# Reading a nanobody interface with an archaeal 4Fe-4S protein

The target is a 4Fe-4S dicluster domain-containing protein from a Thorarchaeota archaeon: MPKKAKRIIVDTKLCKGCHICISVCPYGVLRKDDEVDNRGFFLPIVYDLEACKVCRLCEMECPDFAICVVE

The starting binder is a nanobody: QVQLAETGGGLVQPGGARTLSCAASESLFNLRKVGWYRQAPGKPRELVAEIRRDGTINYGDSLKGRFTISRDNAANTVNLQMNNLAPEDTALYYCNALLNEEYTLFLYWGQGTQVTVSS

Predicted structure:
Amino acid sequence: MPKKAKRIIVDTKLCKGCHICISVCPYGVLRKDDEVDNRGFFLPIVYDLEACKVCRLCEMECPDFAICVVE
Amino acid sequence: QVQLAETGGGLVQPGGARTLSCAASESLFNLRKVGWYRQAPGKPRELVAEIRRDGTINYGDSLKGRFTISRDNAANTVNLQMNNLAPEDTALYYCNALLNEEYTLFLYWGQGTQVTVSS
Repeated sequence: MPKKAKRIIVDTKLCKGCHICISVCPYGVLRKDDEVDNRGFFLPIVYDLEACKVCRLCEMECPDFAICVVE
Repeated sequence: QVQLAETGGGLVQPGGARTLSCAASESLFNLRKVGWYRQAPGKPRELVAEIRRDGTINYGDSLKGRFTISRDNAANTVNLQMNNLAPEDTALYYCNALLNEEYTLFLYWGQGTQVTVSS
């Protein structure tokens, strides 16, 4: 059966806006926000959850351990 | 979770006008911004207009002042007034909304409403 993401969680208290997750995602699931948060970071937005194939590259590559994919 | 329902699509004669409405399942005051996008067959999805919580409006570059976005807080809808429609405006029009959830920024999309301008 094809894997489907139920949700992608970005912990906005841990994420520091490096955007590695955006660049490693081959399916365009994540986009950079155009406004800064209260810490001055442009956080990732879950733009197209339905495009996610649960490859978990975003999860594995995050240096702050701020993102996970929930099946 | 936000559900968005677009209405107002259909067939329109060239030069005509149409208003699209986006009804949100959550109060507009909780949404950081609400926008309208469109996608013609074989083309990428493009911004038509968006309105932020503070009332700031941003329009897509290709619209040339023919479209107006507005917010109806009593009806909890975001409306797109389209004037002087041309065949190039034929597209599937999507509403979206950005919500700050506790741990995630989610952009929610509606199912879309088709606007077809006859040639």

The site includes the target's strand residues Lys6 to Val10 and Pro44 to Val46, neighbouring Leu43, Tyr47 and Leu49, and an acidic loop carrying Asp33, Asp34 and Glu35. The binder's CDR1 and CDR2 face that loop, while CDR3 lies along the strands. Numbering is sequential, without an antibody scheme.

All structures and binding changes here are computed, not measured. Each mutant changes the binder and is compared with the working design, the best so far.

## 1. Leu107Met

Leu107Met comes out ahead in the prediction and is kept. Both CDR3 residues pack against the target's Tyr47 and form a backbone hydrogen bond with Val46. Flexible methionine may fit the ring better, but the contacts don't reveal why it wins.

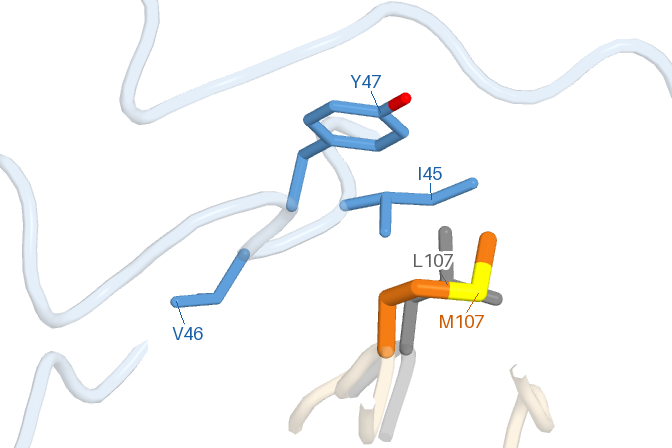
Leu107Met beside target Ile45, Val46 and Tyr47, with the old side chain gray, the new one orange and target residues blue. The close-ups each come from a single predicted structure, whose polar contacts are dashed; the text goes by what most predictions agree on, which may be fewer bonds.

## 2. Arg52Phe, Leu105Phe

With Arg52Phe and Leu105Phe, predicted affinity decreases sharply, and no reliable complex emerges. Arg52 in CDR2 had salt bridges to the target's Asp34 and Glu35, which phenylalanine cannot make. Leu105 in CDR3 rested against target Asp33 and Ile45. Either change could be responsible.

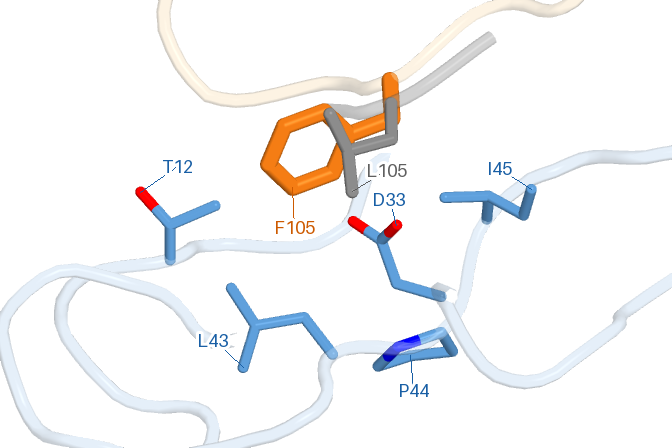
Leu105Phe with target Asp33, Leu43 and Ile45.

## 3. Arg32His, Arg52Met, Tyr103Ile

Arg32His, Arg52Met and Tyr103Ile together fall far behind in the prediction, leaving the binder's placement uncertain. Arg32 in CDR1 had paired with the target's Asp33, Asp34 and Glu35, so losing it along with Arg52 plausibly weakens the hold on that loop. Tyr103 in CDR3 had touched target Lys13.

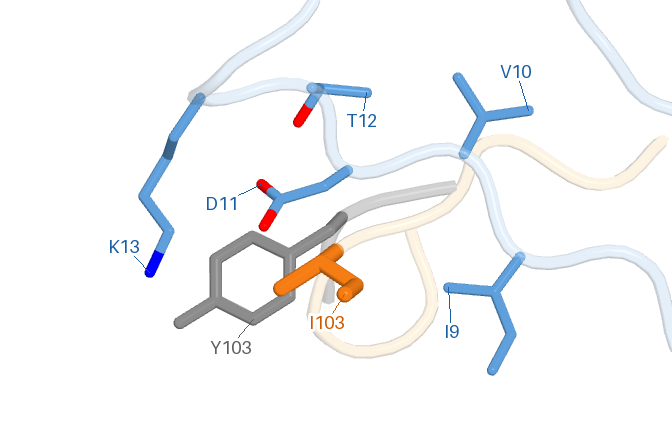
Tyr103Ile near target Ile9 to Lys13.

## 4. Arg32Tyr, Tyr103Val, Met107Ile

The mutant carrying Arg32Tyr, Tyr103Val and Met107Ile is predicted to bind much more weakly. Again there is no trustworthy pose to inspect. Losing Arg32's charge is one suspect, but the side chains that met target Lys13 and Tyr47 change too.

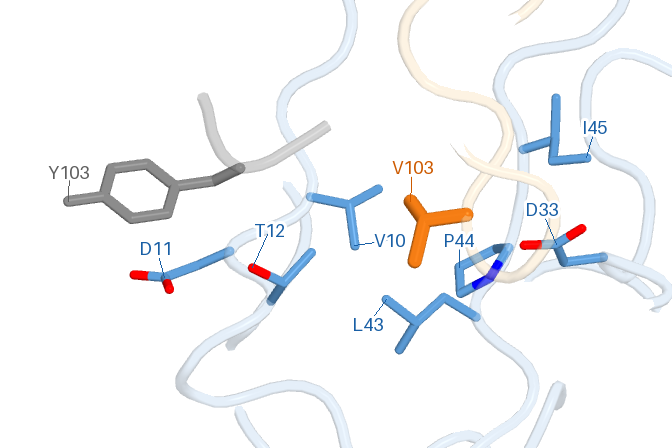
Tyr103Val laid onto the earlier design's pose, with target Val10, Asp11 and Thr12.

## 5. Arg32Lys

Arg32Lys leaves predicted affinity about level and is not adopted. Lysine keeps the salt bridges to target Asp33 and Glu35, giving up the one to Asp34 and the packing against Glu35. In this background, the retained charge seems sufficient.

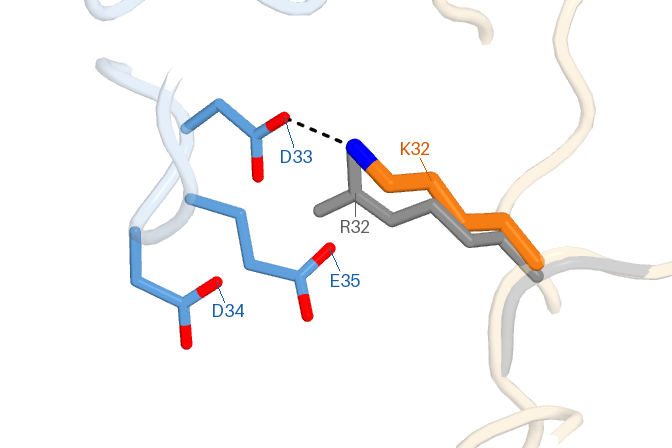
Arg32Lys facing target Asp33, Asp34 and Glu35.

## 6. Glu50Asp, Arg52Gly, Phe106Leu

Glu50Asp, Arg52Gly and Phe106Leu come out behind in the prediction. Neither CDR2 position retains steady contact, so Glu50's like-charge approach to target Asp34 goes, along with Arg52's salt bridges. In CDR3, Leu106 keeps phenylalanine's contact with target Val46 and adds Leu49. The lost bridges may outweigh that gain.

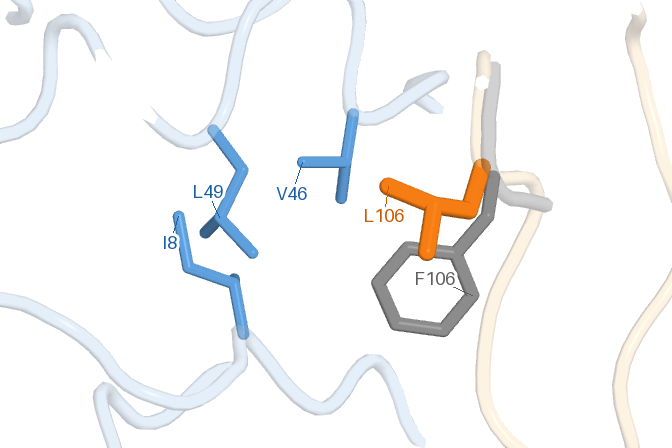
Phe106Leu among target Ile8, Val46 and Leu49.

## 7. Arg52Tyr

Predicted affinity decreases with Arg52Tyr. Tyrosine hydrogen-bonds to the target's Asp34, where arginine formed salt bridges with Asp34 and Glu35. This isolated change suggests that a neutral donor cannot replace positive charge here.

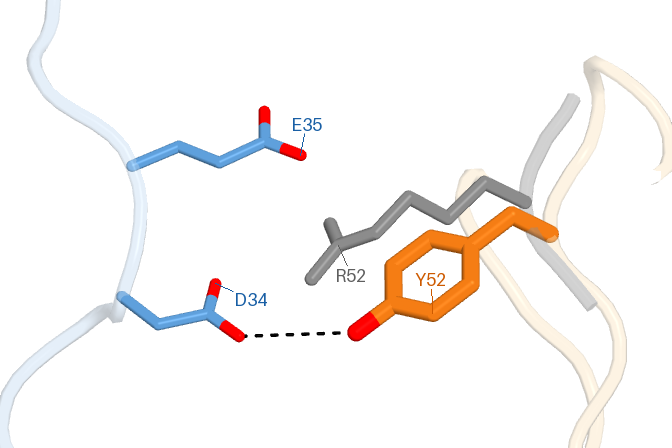
Arg52Tyr beside target Asp34 and Glu35.

## 8. Glu50Leu

Glu50Leu is predicted to bind more weakly. Removing an acid near the target's Asp34 should relieve repulsion, and leucine makes no lasting target contact, so the interface doesn't explain the loss. Glu50 might help position nearby basic side chains on the binder.

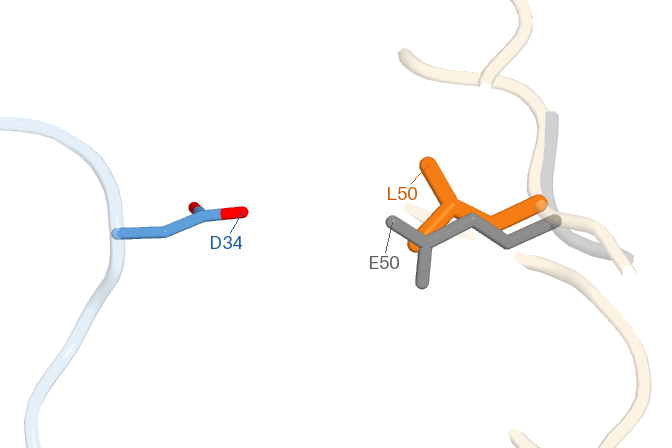
Glu50Leu near target Asp34.

## 9. Leu105Lys

With Leu105Lys, predicted affinity increases, and this becomes the working design. Leucine merely packed against the target's Asp33, whereas lysine forms a salt bridge with it. Lysine also preserves the Ile45 packing and Val46 backbone bond, and adds contact with Leu43. A hydrocarbon stem with a charged tip appears well suited to this border between hydrophobic and acidic surfaces.

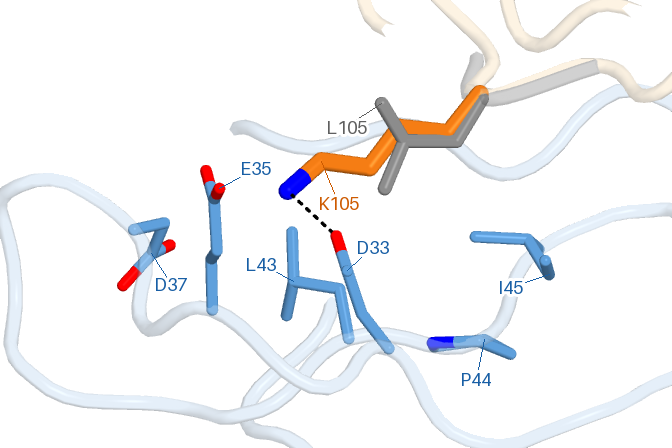
Leu105Lys with target Asp33, Leu43 and Ile45.

## 10. Phe106Tyr

Phe106Tyr makes little difference to predicted affinity, so phenylalanine stays. The ring still lies against target Arg7 and Val46, and tyrosine adds a hydrogen bond to Ile8's backbone. Lost packing, including its own on target Leu49 and Lys105's on Leu43, may cancel the benefit.

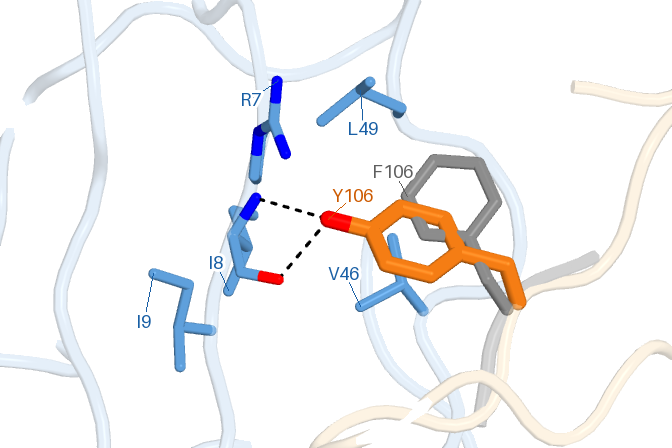
Phe106Tyr among target Arg7, Ile8, Val46 and Leu49.

## 11. Arg32Lys

Arg32Lys, now alongside Lys105, comes out far behind in the prediction. As in mutant 5, it holds target Asp33 and Glu35 but releases Asp34. This time the binder's Glu101 and Phe106 also lose contact with target Arg7. A tolerated substitution can evidently become costly in another background, perhaps by shifting the whole binder.

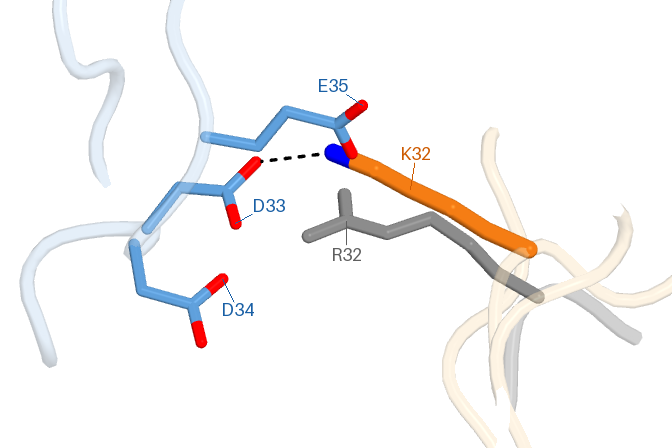
Arg32Lys against target Asp33, Asp34 and Glu35.

## 12. Arg32His, Arg52Leu, Phe106Tyr

Combining Arg32His, Arg52Leu and Phe106Tyr decreases predicted affinity. Salt bridges from both arginines give way to a histidine hydrogen bond and a glancing leucine contact with target Glu35. Lys105 gains a bridge to Glu35, and Tyr106 bonds to target Ile8's backbone. Since Phe106Tyr alone was neutral, the arginines are the likelier cause.

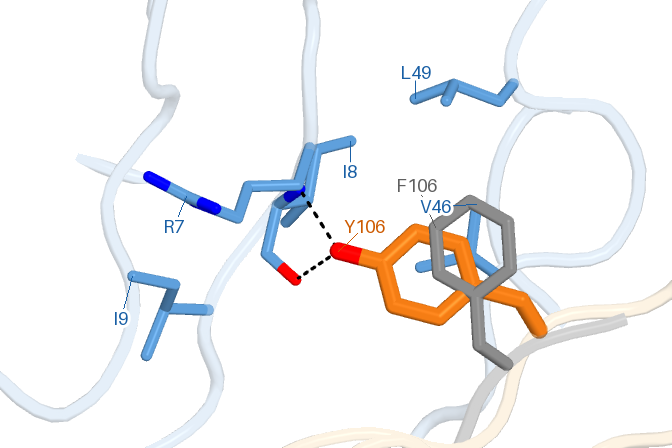
Phe106Tyr with target Arg7, Ile8, Val46 and Leu49.

## 13. Arg32Asp, Tyr108His

Arg32Asp with Tyr108His is predicted to bind far more weakly. Aspartate brings negative charge to a position facing the target's acidic loop and makes no steady contact. In CDR3, His108 drops tyrosine's hydrogen bond to target Arg7, and Glu101's bridge to Arg7 also disappears. Charge reversal probably hurts, though it isn't tested alone.

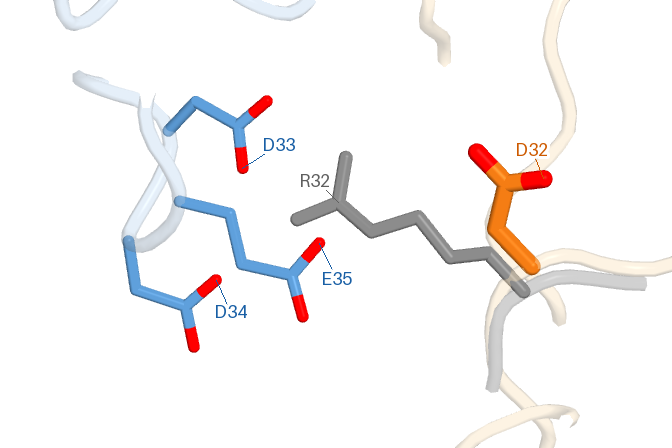
Arg32Asp near target Asp33, Asp34 and Glu35.

## 14. Glu101Asn, Thr104Tyr

The CDR3 pair Glu101Asn and Thr104Tyr lands far behind in the prediction. Asn101 abandons the salt bridge to target Arg7 and only brushes Thr12. Tyr104 trades threonine's contacts with target Val10 and Val46 for packing and a hydrogen bond on Arg7. The binder's Glu102 now engages target Thr12 and Lys13, suggesting that CDR3 has rearranged unfavorably.

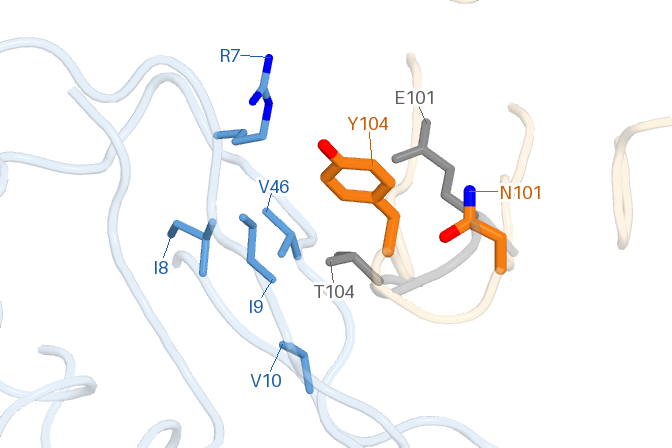
Thr104Tyr and Glu101Asn with target Arg7, Val10 and Val46.

## 15. Tyr103Leu, Phe106Arg

Tyr103Leu and Phe106Arg together increase predicted affinity, and both are carried forward. Where tyrosine touched target Asp11, Leu103 packs on Ile9 and pairs its backbone with Val10. Arg106 retains contact with target Val46 and Leu49 but leaves Arg7, as does Glu101. Thr104's hydrogen bond moves from target Val10 to Ile8. Better alignment along this strand may be the benefit, though neither change can be credited alone.

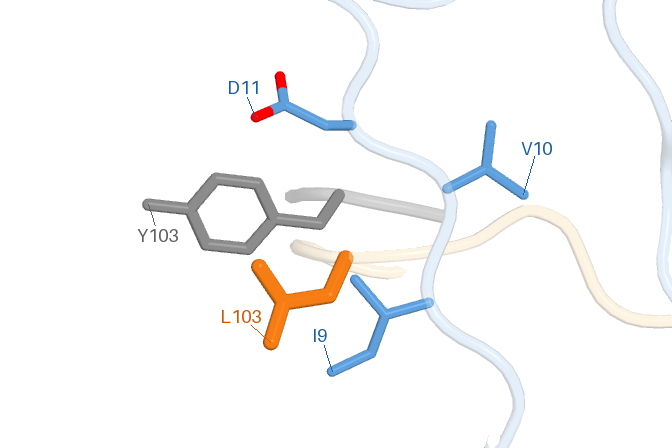
Tyr103Leu alongside target Ile9, Val10 and Asp11.

## 16. Arg32Tyr, Thr104Asp, Arg106Lys

Predicted affinity decreases steeply for Arg32Tyr, Thr104Asp and Arg106Lys, with no dependable binding geometry. The replaced residues had engaged the target's acidic loop, Ile8's backbone, and Val46 and Leu49, respectively. The damage cannot be assigned among them.

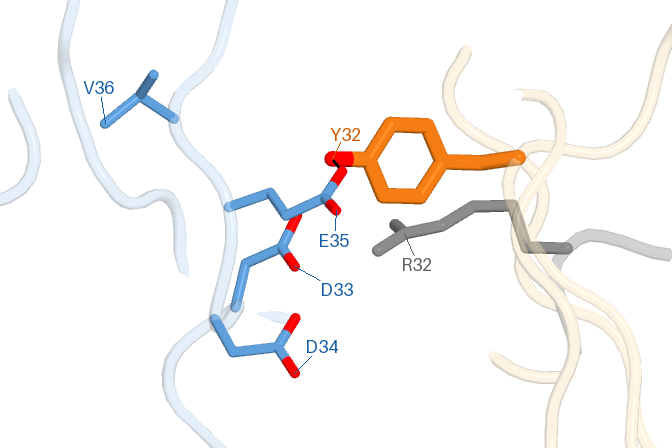
Arg32Tyr near target Asp33 to Val36.

## 17. Arg32Asn, Met107Leu

Arg32Asn plus Met107Leu is predicted to bind much more weakly. Short, neutral asparagine loses hold of the target's acidic loop. Leu107 keeps the contacts with target Val46 and Tyr47 and adds Ile45, but reverses the gainful change of mutant 1. Both may contribute.

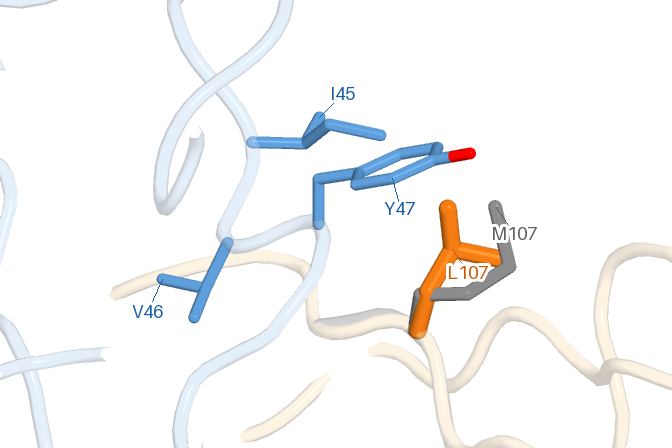
Met107Leu beside target Ile45, Val46 and Tyr47.

## 18. Arg32Lys

On the current working design, Arg32Lys comes out behind in the prediction. Lysine bridges only to target Glu35, while Leu103 and Thr104 lose their hydrogen bonds to target Val10 and Ile8. Arginine's broad guanidinium group seems better at spanning the acidic loop, although how much that matters varies with the background.

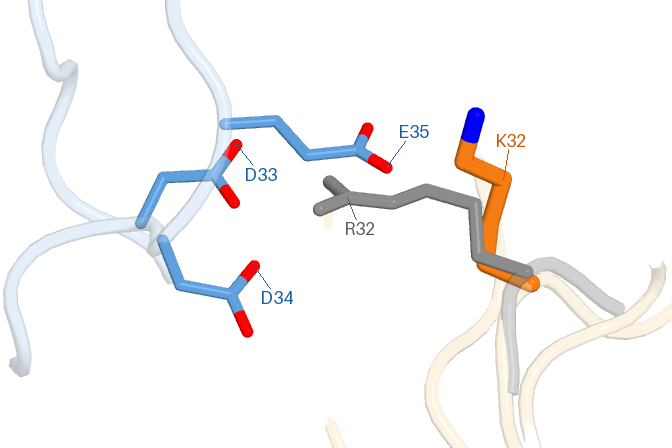
Arg32Lys with target Asp33, Asp34 and Glu35.

## 19. Leu103Asp, Thr104Ser, Lys105Arg

Leu103Asp, Thr104Ser and Lys105Arg come out ahead in the prediction, and all are kept. Asp103 preserves the contacts with target Ile9 and Val10 and adds a salt bridge to Arg7. Ser104 gives up the bond to target Ile8, making only faint contact. Arg105 retains lysine's interactions and adds packing on target Leu43. The new bridge and packing plausibly help, but their shares are unknown.

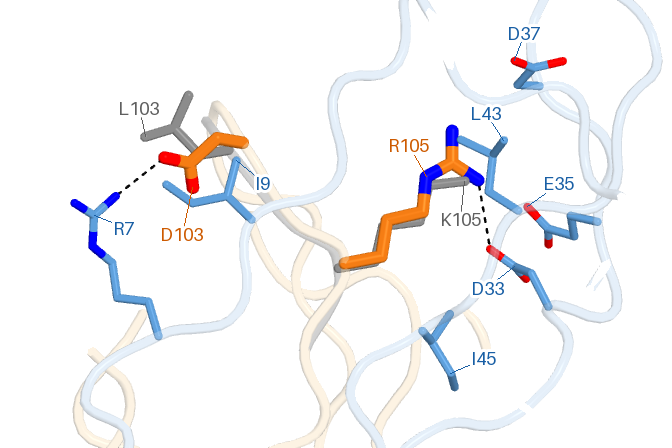
Lys105Arg and Leu103Asp with target Arg7, Ile9, Asp33, Leu43 and Ile45.

## What this target wants

Mutant 19 is the best design overall: QVQLAETGGGLVQPGGARTLSCAASESLFNLRKVGWYRQAPGKPRELVAEIRRDGTINYGDSLKGRFTISRDNAANTVNLQMNNLAPEDTALYYCNALLNEEDSRRMYWGQGTQVTVSS

It carries Tyr103Asp, Thr104Ser, Leu105Arg, Phe106Arg and Leu107Met. It is predicted to bind far more tightly than the start, with a confidently modelled interface.

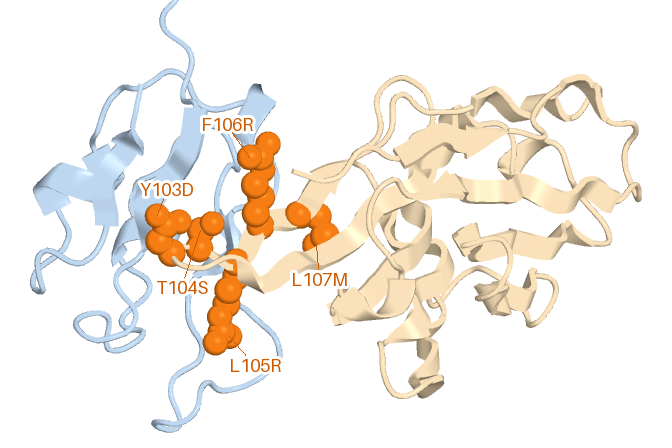
The final complex, with the target pale blue, the binder pale orange and side chains that differ from the start as orange spheres.

The predictions favor positive charge facing the target's Asp33, Asp34 and Glu35. That means arginine at binder positions 32 and 52, accompanied by Lys33, and a long basic residue at 105 that also covers target Ile45.

Along the strands, they favor CDR3 backbone pairing with target Val10 and Val46. The best design uses an acid at 103 to meet target Arg7, and a side chain with enough hydrocarbon at 106 to cover Val46 and Leu49. Binder Leu98 packs on target Ile45, while Met107 and framework Trp109 pack on Tyr47.

On this computed evidence, avoid neutral or acidic residues at 32 and 52, and don't assume lysine can stand in for Arg32. Tyrosine and aspartate at 104 are suspect, though tried only in combinations. Keep Glu50 despite its apparent charge mismatch, since neither mutant replacing it helps.